User: A tyrosine stands out on the helical surface of this target, a phasin protein, offering both a ring to lean against and a hydroxyl for hydrogen bonding. How does a 70-residue minibinder meet it?

The target sequence is: MALDLTHTASIFKTDILSAVKNVTSKDLPAAAGFAQSQLQSLAQQSALVAGMIEANAFTPAEQIFYLDGLEQMAKGFAQTVIQVIEIEIEKLINAVVSAIYDAINSVAGVALVAPRVTA

The starting binder is: MSKKDKEKKELKKKFLKELLDDAQYLLQDALIQLIKELKSGDDEYVEIVKQIISQLIKIMKPLEKELEKV

Folding the sequences together gives this model.
Amino acid sequence: MALDLTHTASIFKTDILSAVKNVTSKDLPAAAGFAQSQLQSLAQQSALVAGMIEANAFTPAEQIFYLDGLEQMAKGFAQTVIQVIEIEIEKLINAVVSAIYDAINSVAGVALVAPRVTA
Amino acid sequence: MSKKDKEKKELKKKFLKELLDDAQYLLQDALIQLIKELKSGDDEYVEIVKQIISQLIKIMKPLEKELEKV
Repeated sequence: MALDLTHTASIFKTDILSAVKNVTSKDLPAAAGFAQSQLQSLAQQSALVAGMIEANAFTPAEQIFYLDGLEQMAKGFAQTVIQVIEIEIEKLINAVVSAIYDAINSVAGVALVAPRVTA
Repeated sequence: MSKKDKEKKELKKKFLKELLDDAQYLLQDALIQLIKELKSGDDEYVEIVKQIISQLIKIMKPLEKELEKV
């Protein structure tokens, strides 16, 4: 694995925050402590999954399992953000998931297709 | 087992350990948040935090099993 986990996680965190800003026109407040914890965890988990995909270390079933996990955590993050920044949840979920997949694709050199959520 | 297979096994073991550690940290924060929101009476936020706790437990159980295999 050639990826620096700390640097890769910072890329995911930046990209997720940009997705939130693009959809909401707002920054995530620092005082939203649990949402910030979710963001940090989502970024780290995304970086870990991306590193394994880059190394071709997953079976297809494992890749599906861990990508589904990222999607569920992204949905949870979006739900928490709604409590802080009143917005449409479907738009936010899709933006966060798309940002994660785009960053995975870039970091791991693959072309995974992000799922689209309809609420 | 080839050198590549050993490297992939060690990568998977490191991945599972780091993911489990991260999930445990977030679970602690989620439990703290649950207590806070129960006191405030924000029923909608309580349900959101419960869903996150449930998802974390679902992630952690298979991760623990996979670590035992590796």

Model: Every structure and binding effect here comes from computation, with nothing measured. That tyrosine is the target's Tyr66, and the binder's Phe15, Leu16, Leu19 and Leu63 gather around it. The binder's first helix runs from the target's Asn56 past Met52, Leu48 and Gln45 to Phe34, while the second returns past Gln83, Met73 and Phe65. Substitutions are always in the binder, and each variant is compared with the incumbent, the best design so far.

User: What does I59Y do in the second helix?

Model: Predicted binding is much stronger, and this variant becomes the incumbent. Ile59 touches the target's Met73, whereas tyrosine lies against Phe65 and Gly69. The longer side chain probably reaches surface that isoleucine leaves uncovered. In the first helix, Asp22 also gains contact with the target's Gln44, and Leu26 with its Phe34.

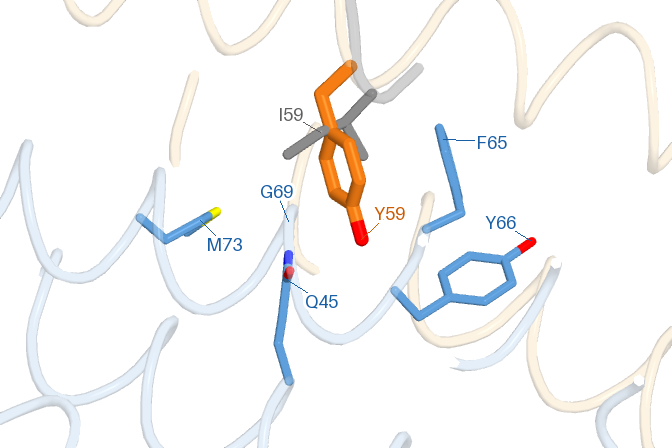
I59Y is shown with the old side chain in gray, the new one in orange, and target residues including Phe65, Gly69 and Met73 in blue. These views use one predicted model apiece and draw its polar contacts as dashes; the description keeps to bonds found in a majority of the models.

User: And L11M, early in the first helix?

Model: It is predicted to be harmless, with no gain to carry forward. Methionine keeps leucine's contact with the target's Met52 and adds Ala55. Either greasy side chain seems adequate here.

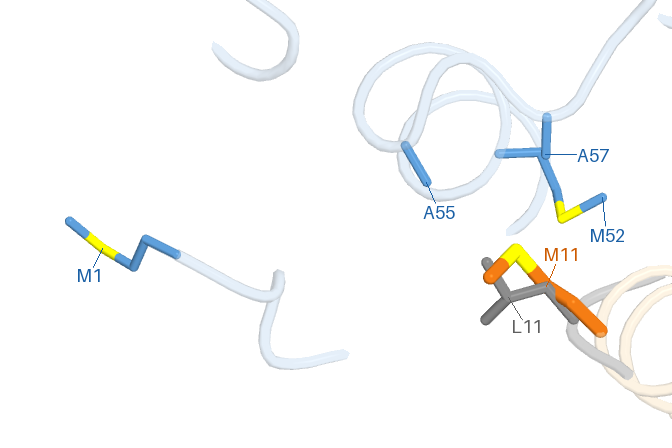
L11M is shown with the target's Met1, Met52, Ala55 and Ala57.

User: How does A30S fare?

Model: Predicted binding is essentially unchanged, so Ala30 stays. Serine touches the target's Phe34 as alanine does, and its small hydroxyl appears tolerated, although the binder's Leu26 and Asp29 lose touch with that ring.

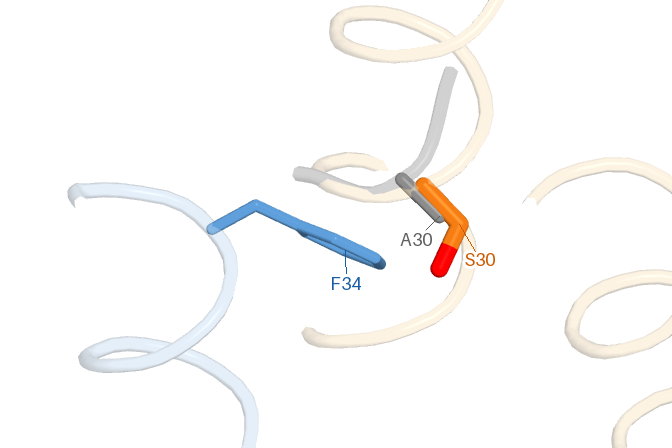
A30S is shown beside the target's Phe34.

User: What about F15Y, L19R and L63I together?

Model: The combination is predicted to be very harmful and is dropped. The variant has no reliable placement on the target. In the incumbent, Phe15 covers a hydrophobic patch including the target's Leu48, Val49 and Met52, Leu19 sits among its Gln45, Leu48 and Tyr66, and Leu63 meets its Phe65 and Tyr66. Burying arginine's charge at position 19 could be costly, but no substitution is isolated.

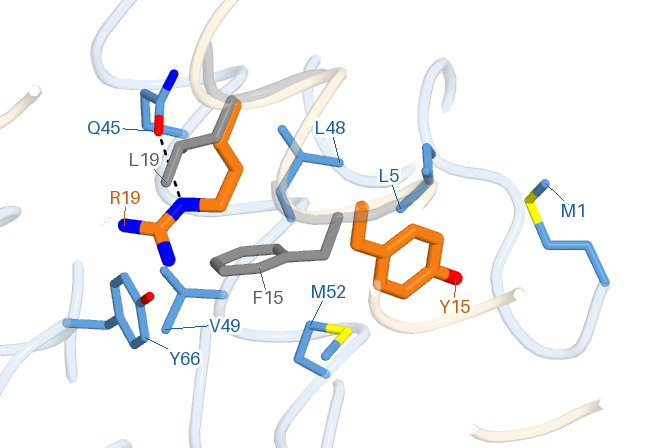
F15Y and L19R are shown with target residues including Gln45, Leu48, Met52 and Tyr66.

User: What happens with L63G?

Model: Predicted binding is weaker, so the incumbent stands. Leucine rests on the target's Phe65 and Tyr66, while glycine makes no lasting contact. Removing the side chain probably uncovers those rings, and glycine may also loosen the helix.

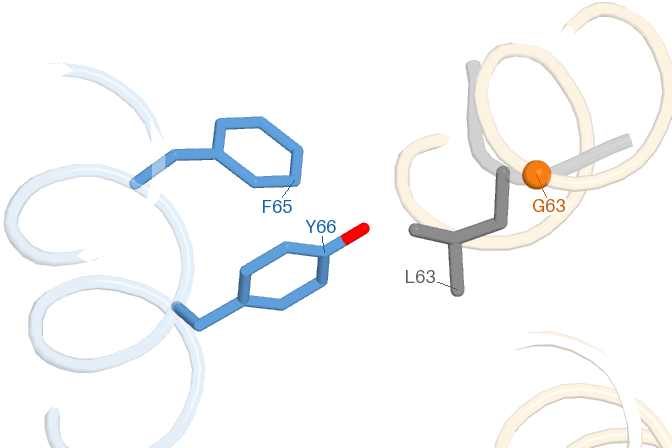
L63G is shown with the target's Phe65 and Tyr66.

User: Does the charge reversal E18K matter?

Model: It leaves predicted binding about the same and is not kept. Both side chains touch the target's Leu48, presumably through their carbon stems, which would make the terminal charge unimportant. Nearby contacts reshuffle, with the binder's Tyr59 trading the target's Phe65 for a hydrogen bond to Gln45.

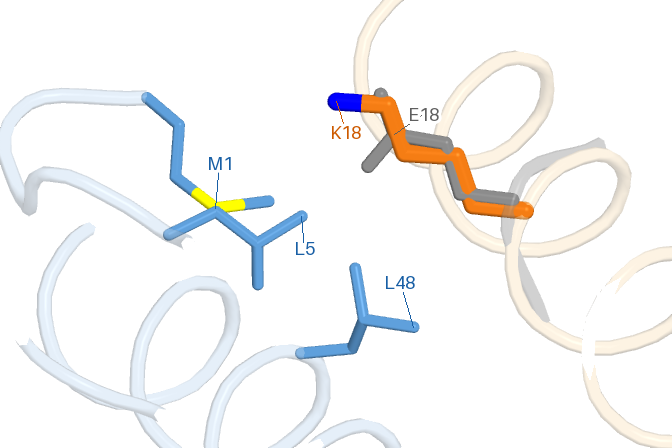
E18K is shown with the target's Met1, Leu5 and Leu48.

User: And P62I in the second helix?

Model: This substitution is predicted to be helpful and joins I59Y in the incumbent. Proline and isoleucine both touch the target's Phe65, so the contacts alone do not explain the gain. Isoleucine may cover the ring better, or steady the helix by restoring the backbone hydrogen bond that proline cannot donate.

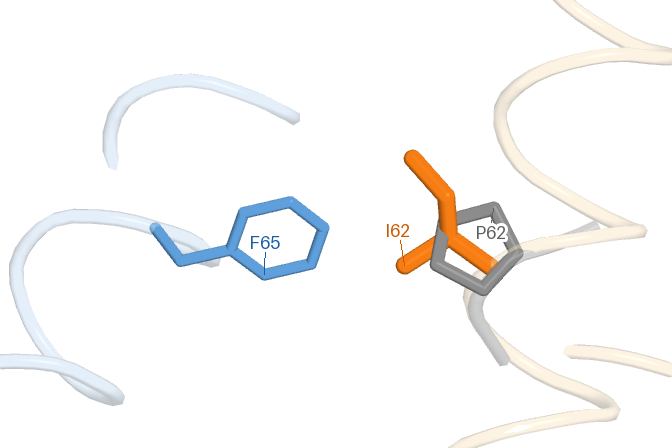
P62I is shown beside the target's Phe65.

User: What comes of combining F15Y, Q33E and L63T?

Model: Predicted binding is improved, and all three enter the incumbent. Phe15 touches the target's Leu48, Val49, Met52, Phe58 and Tyr66; Tyr15 keeps Leu48 and Met52 but exchanges the others for Leu5 and Gly51. Glu33 lies against the target's Phe34, as glutamine does. Thr63 retains leucine's contact with the target's Tyr66 and adds a hydrogen bond to it.

Elsewhere, the binder's Lys12 gains a hydrogen bond to the backbone of the target's Ala57, and the Leu19 backbone gains one to the target's Gln45. No single substitution can take the credit, but tyrosine at position 15 is evidently acceptable in this setting.

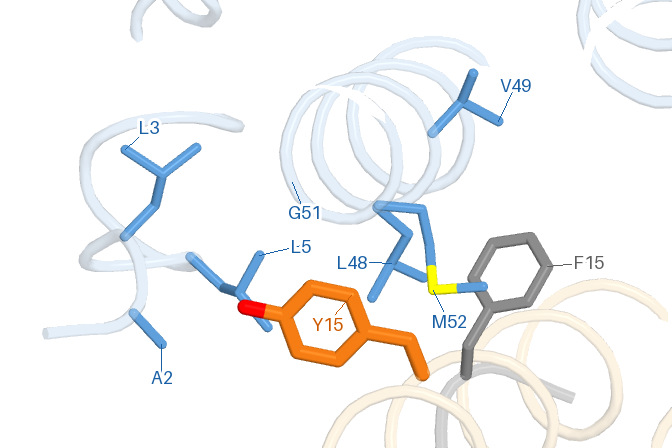
F15Y is shown with target residues including Leu5, Leu48, Gly51 and Met52.

User: How about L19Y, Q55S and I62V?

Model: Predicted binding is greatly reduced, and none is kept. The binder shifts position, and the new residues all lack stable contact with the target. Leu19's hold on the target's Gln45, Leu48 and Tyr66 is gone, as are Ile62's on Phe65 and Gln55's faint brush with Gln72. Tyrosine may be too bulky for leucine's place, though the other substitutions could contribute.

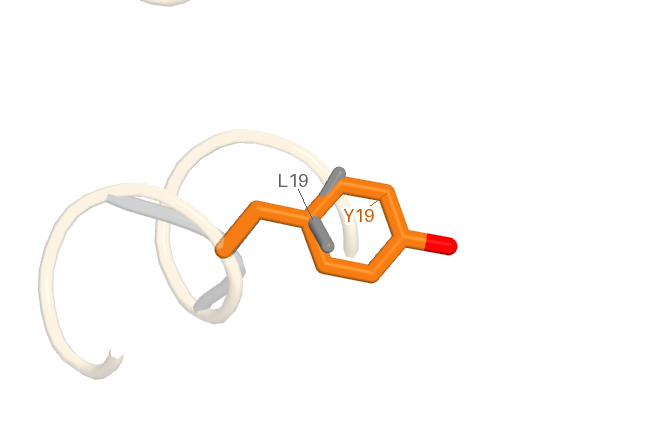
L19Y is shown with the old binder laid onto the new pose, with no target residue near enough to draw.

User: What if arginines go in, as Y15R, L19R and Q55R?

Model: Together they are predicted to be very harmful, and the incumbent remains. No dependable bound arrangement emerges. Tyr15 and Leu19 normally cover the hydrophobic surface around the target's Leu48, while Gln55 only grazes its Gln72. That surface plausibly offers little to compensate buried positive charges.

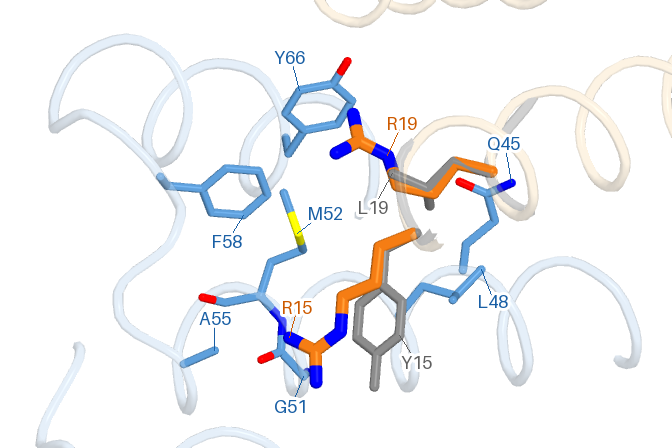
Y15R and L19R are laid onto the earlier design's pose, with target residues including Gln45, Leu48, Met52 and Tyr66.

User: What does Y59K do?

Model: Predicted binding is roughly unchanged, and Tyr59 stays. In this incumbent, tyrosine hydrogen-bonds to the target's Gln45 and touches Phe65, Tyr66 and Met73. Lysine gives up Tyr66 and Met73 but keeps the hydrogen bond and the Phe65 contact. This suggests that length and a polar tip matter more than an aromatic ring.

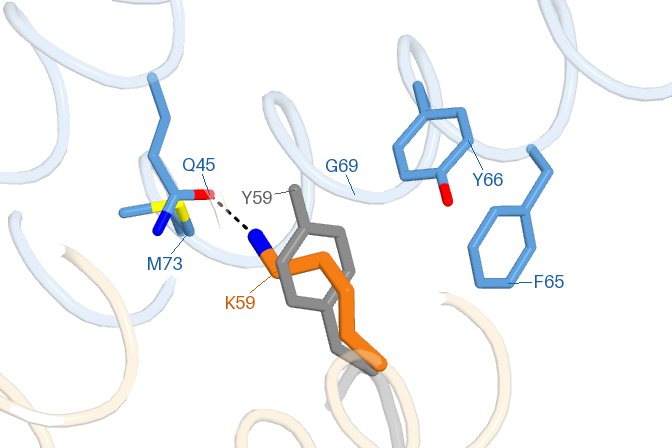
Y59K is shown with target residues including Gln45, Phe65, Tyr66 and Met73.

User: And the shorter, neutral side chain of E18N?

Model: The swap is predicted to be harmless but is not adopted. Asparagine still touches the target's Leu48. With glutamate, lysine and asparagine all serving, position 18 appears indifferent to charge.

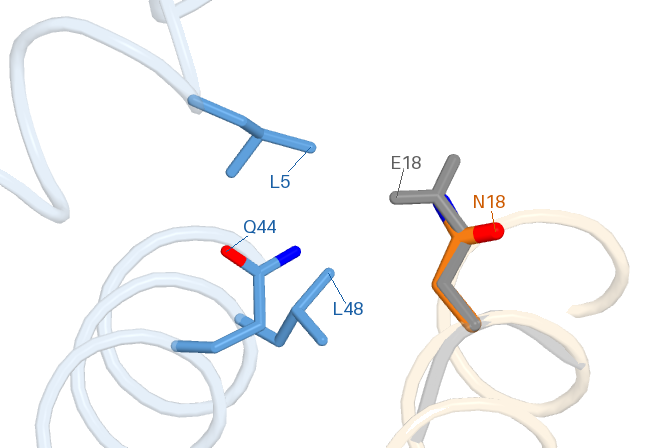
E18N is shown with the target's Leu5, Gln44 and Leu48.

User: How does L26Q compare?

Model: There is no real change in predicted binding, so leucine remains. Leu26 lies against the target's Ser37, Gln38 and Ser41. Glutamine hydrogen-bonds to Ser37 and still touches the others. On this polar stretch, the new bond may simply offset lost hydrophobic contact.

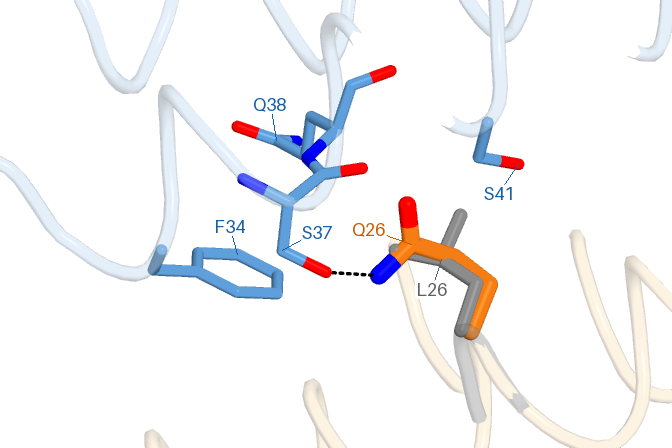
L26Q is shown with the target's Phe34, Ser37, Gln38 and Ser41.

User: What about E66K, near the binder's C-terminus?

Model: Predicted binding is about unchanged, and the incumbent holds. The binder's Glu66 sits near the like-charged Glu62 of the target. Lysine removes that pairing and touches the target's Glu62 and Tyr66, though without a salt bridge. Water may already screen the repulsion at this edge.

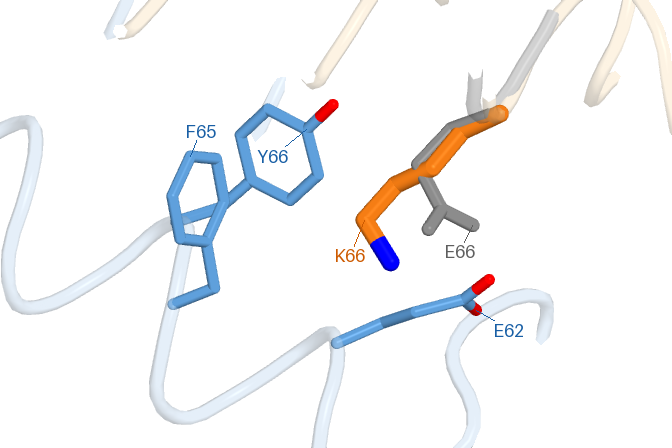
E66K is shown with the target's Glu62, Phe65 and Tyr66.

User: What follows from K12V, L19K and D22E?

Model: Predicted binding is far weaker, and the set is discarded. The variant finds no trustworthy position on the target. Valine cannot reproduce Lys12's salt bridge to the target's Glu62 or its hydrogen bond to Ala57. Lysine brings charge into Leu19's greasy seat, and glutamate lengthens Asp22, which hydrogen-bonds to the target's Ser41 and Gln45. Any of these could be responsible.

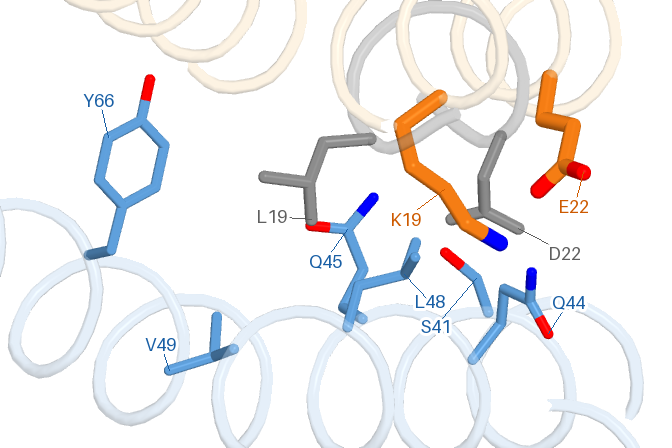
L19K and D22E are laid onto the earlier design's pose, with target residues including Ser41, Gln45, Leu48 and Tyr66.

User: And K12F with Y59M and E66Y?

Model: This set is predicted to be harmful and is left behind. Phe12 touches the target's Met52, Phe58 and Glu62 but loses lysine's salt bridge and hydrogen bond. Met59 stays against the target's Phe65 and Tyr66 without bonding to Gln45. The new tyrosine at binder position 66 meets the target's Glu62 and Tyr66. The binder's Lys8 also loses its hydrogen bond to the target's Asn56. Hydrophobic contact seems a poor replacement for these polar links, though their individual shares are unknown.

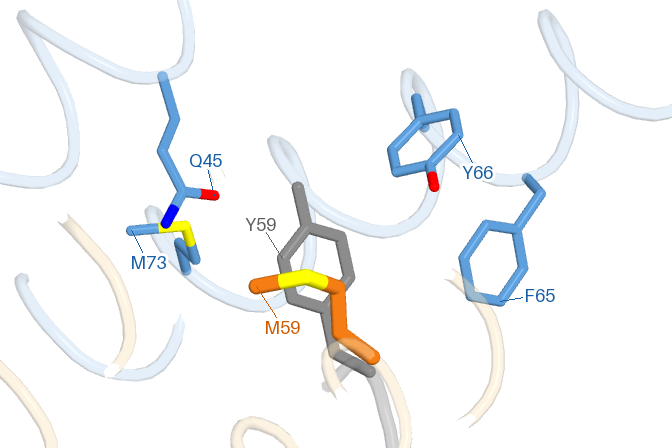
Y59M is shown with the target's Gln45, Phe65, Tyr66 and Met73.

User: What is the effect of I48D?

Model: It is predicted to be harmless, and isoleucine is retained. Both residues touch the target's Gln79, a polar neighbor that probably leaves the aspartate's charge accessible to water.

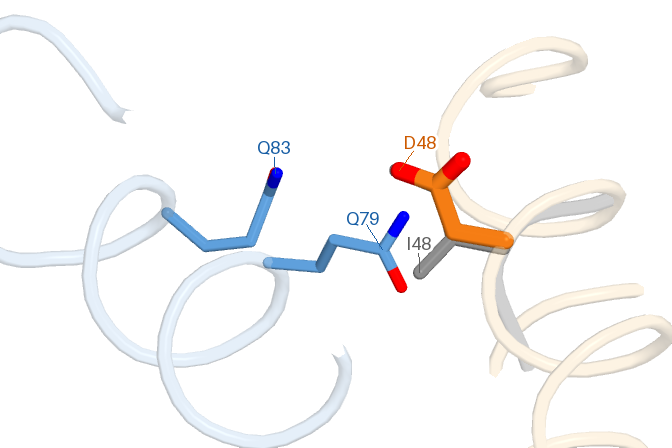
I48D is shown with the target's Gln79 and Gln83.

User: How does E66Q turn out?

Model: Predicted binding stays about level, leaving the incumbent in place. Glutamine removes the negative charge near the target's Glu62 and hydrogen-bonds to its Tyr66. As with lysine, more attractive-looking contacts here bring no clear benefit.

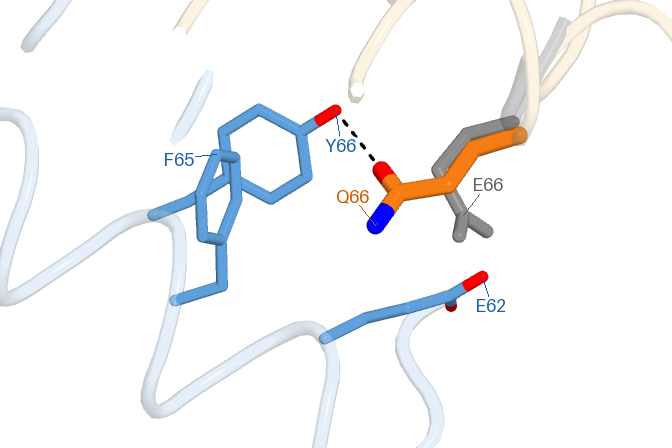
E66Q is shown with the target's Glu62, Phe65 and Tyr66.

User: Which design is best overall?

Model: It is the incumbent carrying F15Y, Q33E, I59Y, P62I and L63T. Its predicted binding is much stronger than the starting binder's, and its interface is modelled with confidence.

Its sequence is: MSKKDKEKKELKKKYLKELLDDAQYLLQDALIELIKELKSGDDEYVEIVKQIISQLIKYMKITEKELEKV

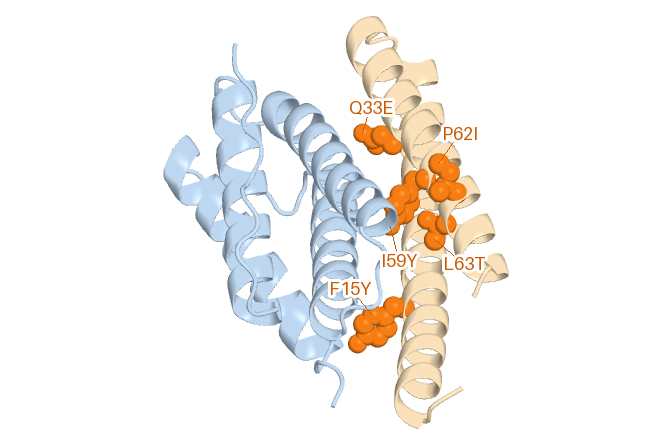
The final complex shows the target in pale blue, the binder in pale orange, and side chains that differ from the start as orange spheres.

User: What does this target want from a binder?

Model: The predictions favor a hydrophobic center with polar links around it. On the first helix, that means an aromatic residue at position 15 over the target's Leu48 and Met52, and leucine at 19 among its Gln45, Leu48 and Tyr66. Every variant replacing Leu19 has far weaker predicted binding, although each carries other substitutions too. The binder's Lys12 and Asp22 look worth keeping for their bonds to the target's Glu62 and Ala57, and Ser41 and Gln45, respectively, again on evidence from combined substitutions.

On the second helix, the predictions favor a long, polar-tipped tyrosine or lysine at 59, reaching the target's Phe65 and Gln45. They prefer isoleucine to proline at 62, and a side chain such as threonine or leucine at 63 against the target's Tyr66. Binder positions 11, 18, 26, 30, 48 and 66 tolerate the single substitutions tried, without gain. The predictions argue against glycine at 63 and, less directly, against charge at 15 or 19, extra bulk at 19, and trading the polar links at 12 and 59 for hydrophobic contact.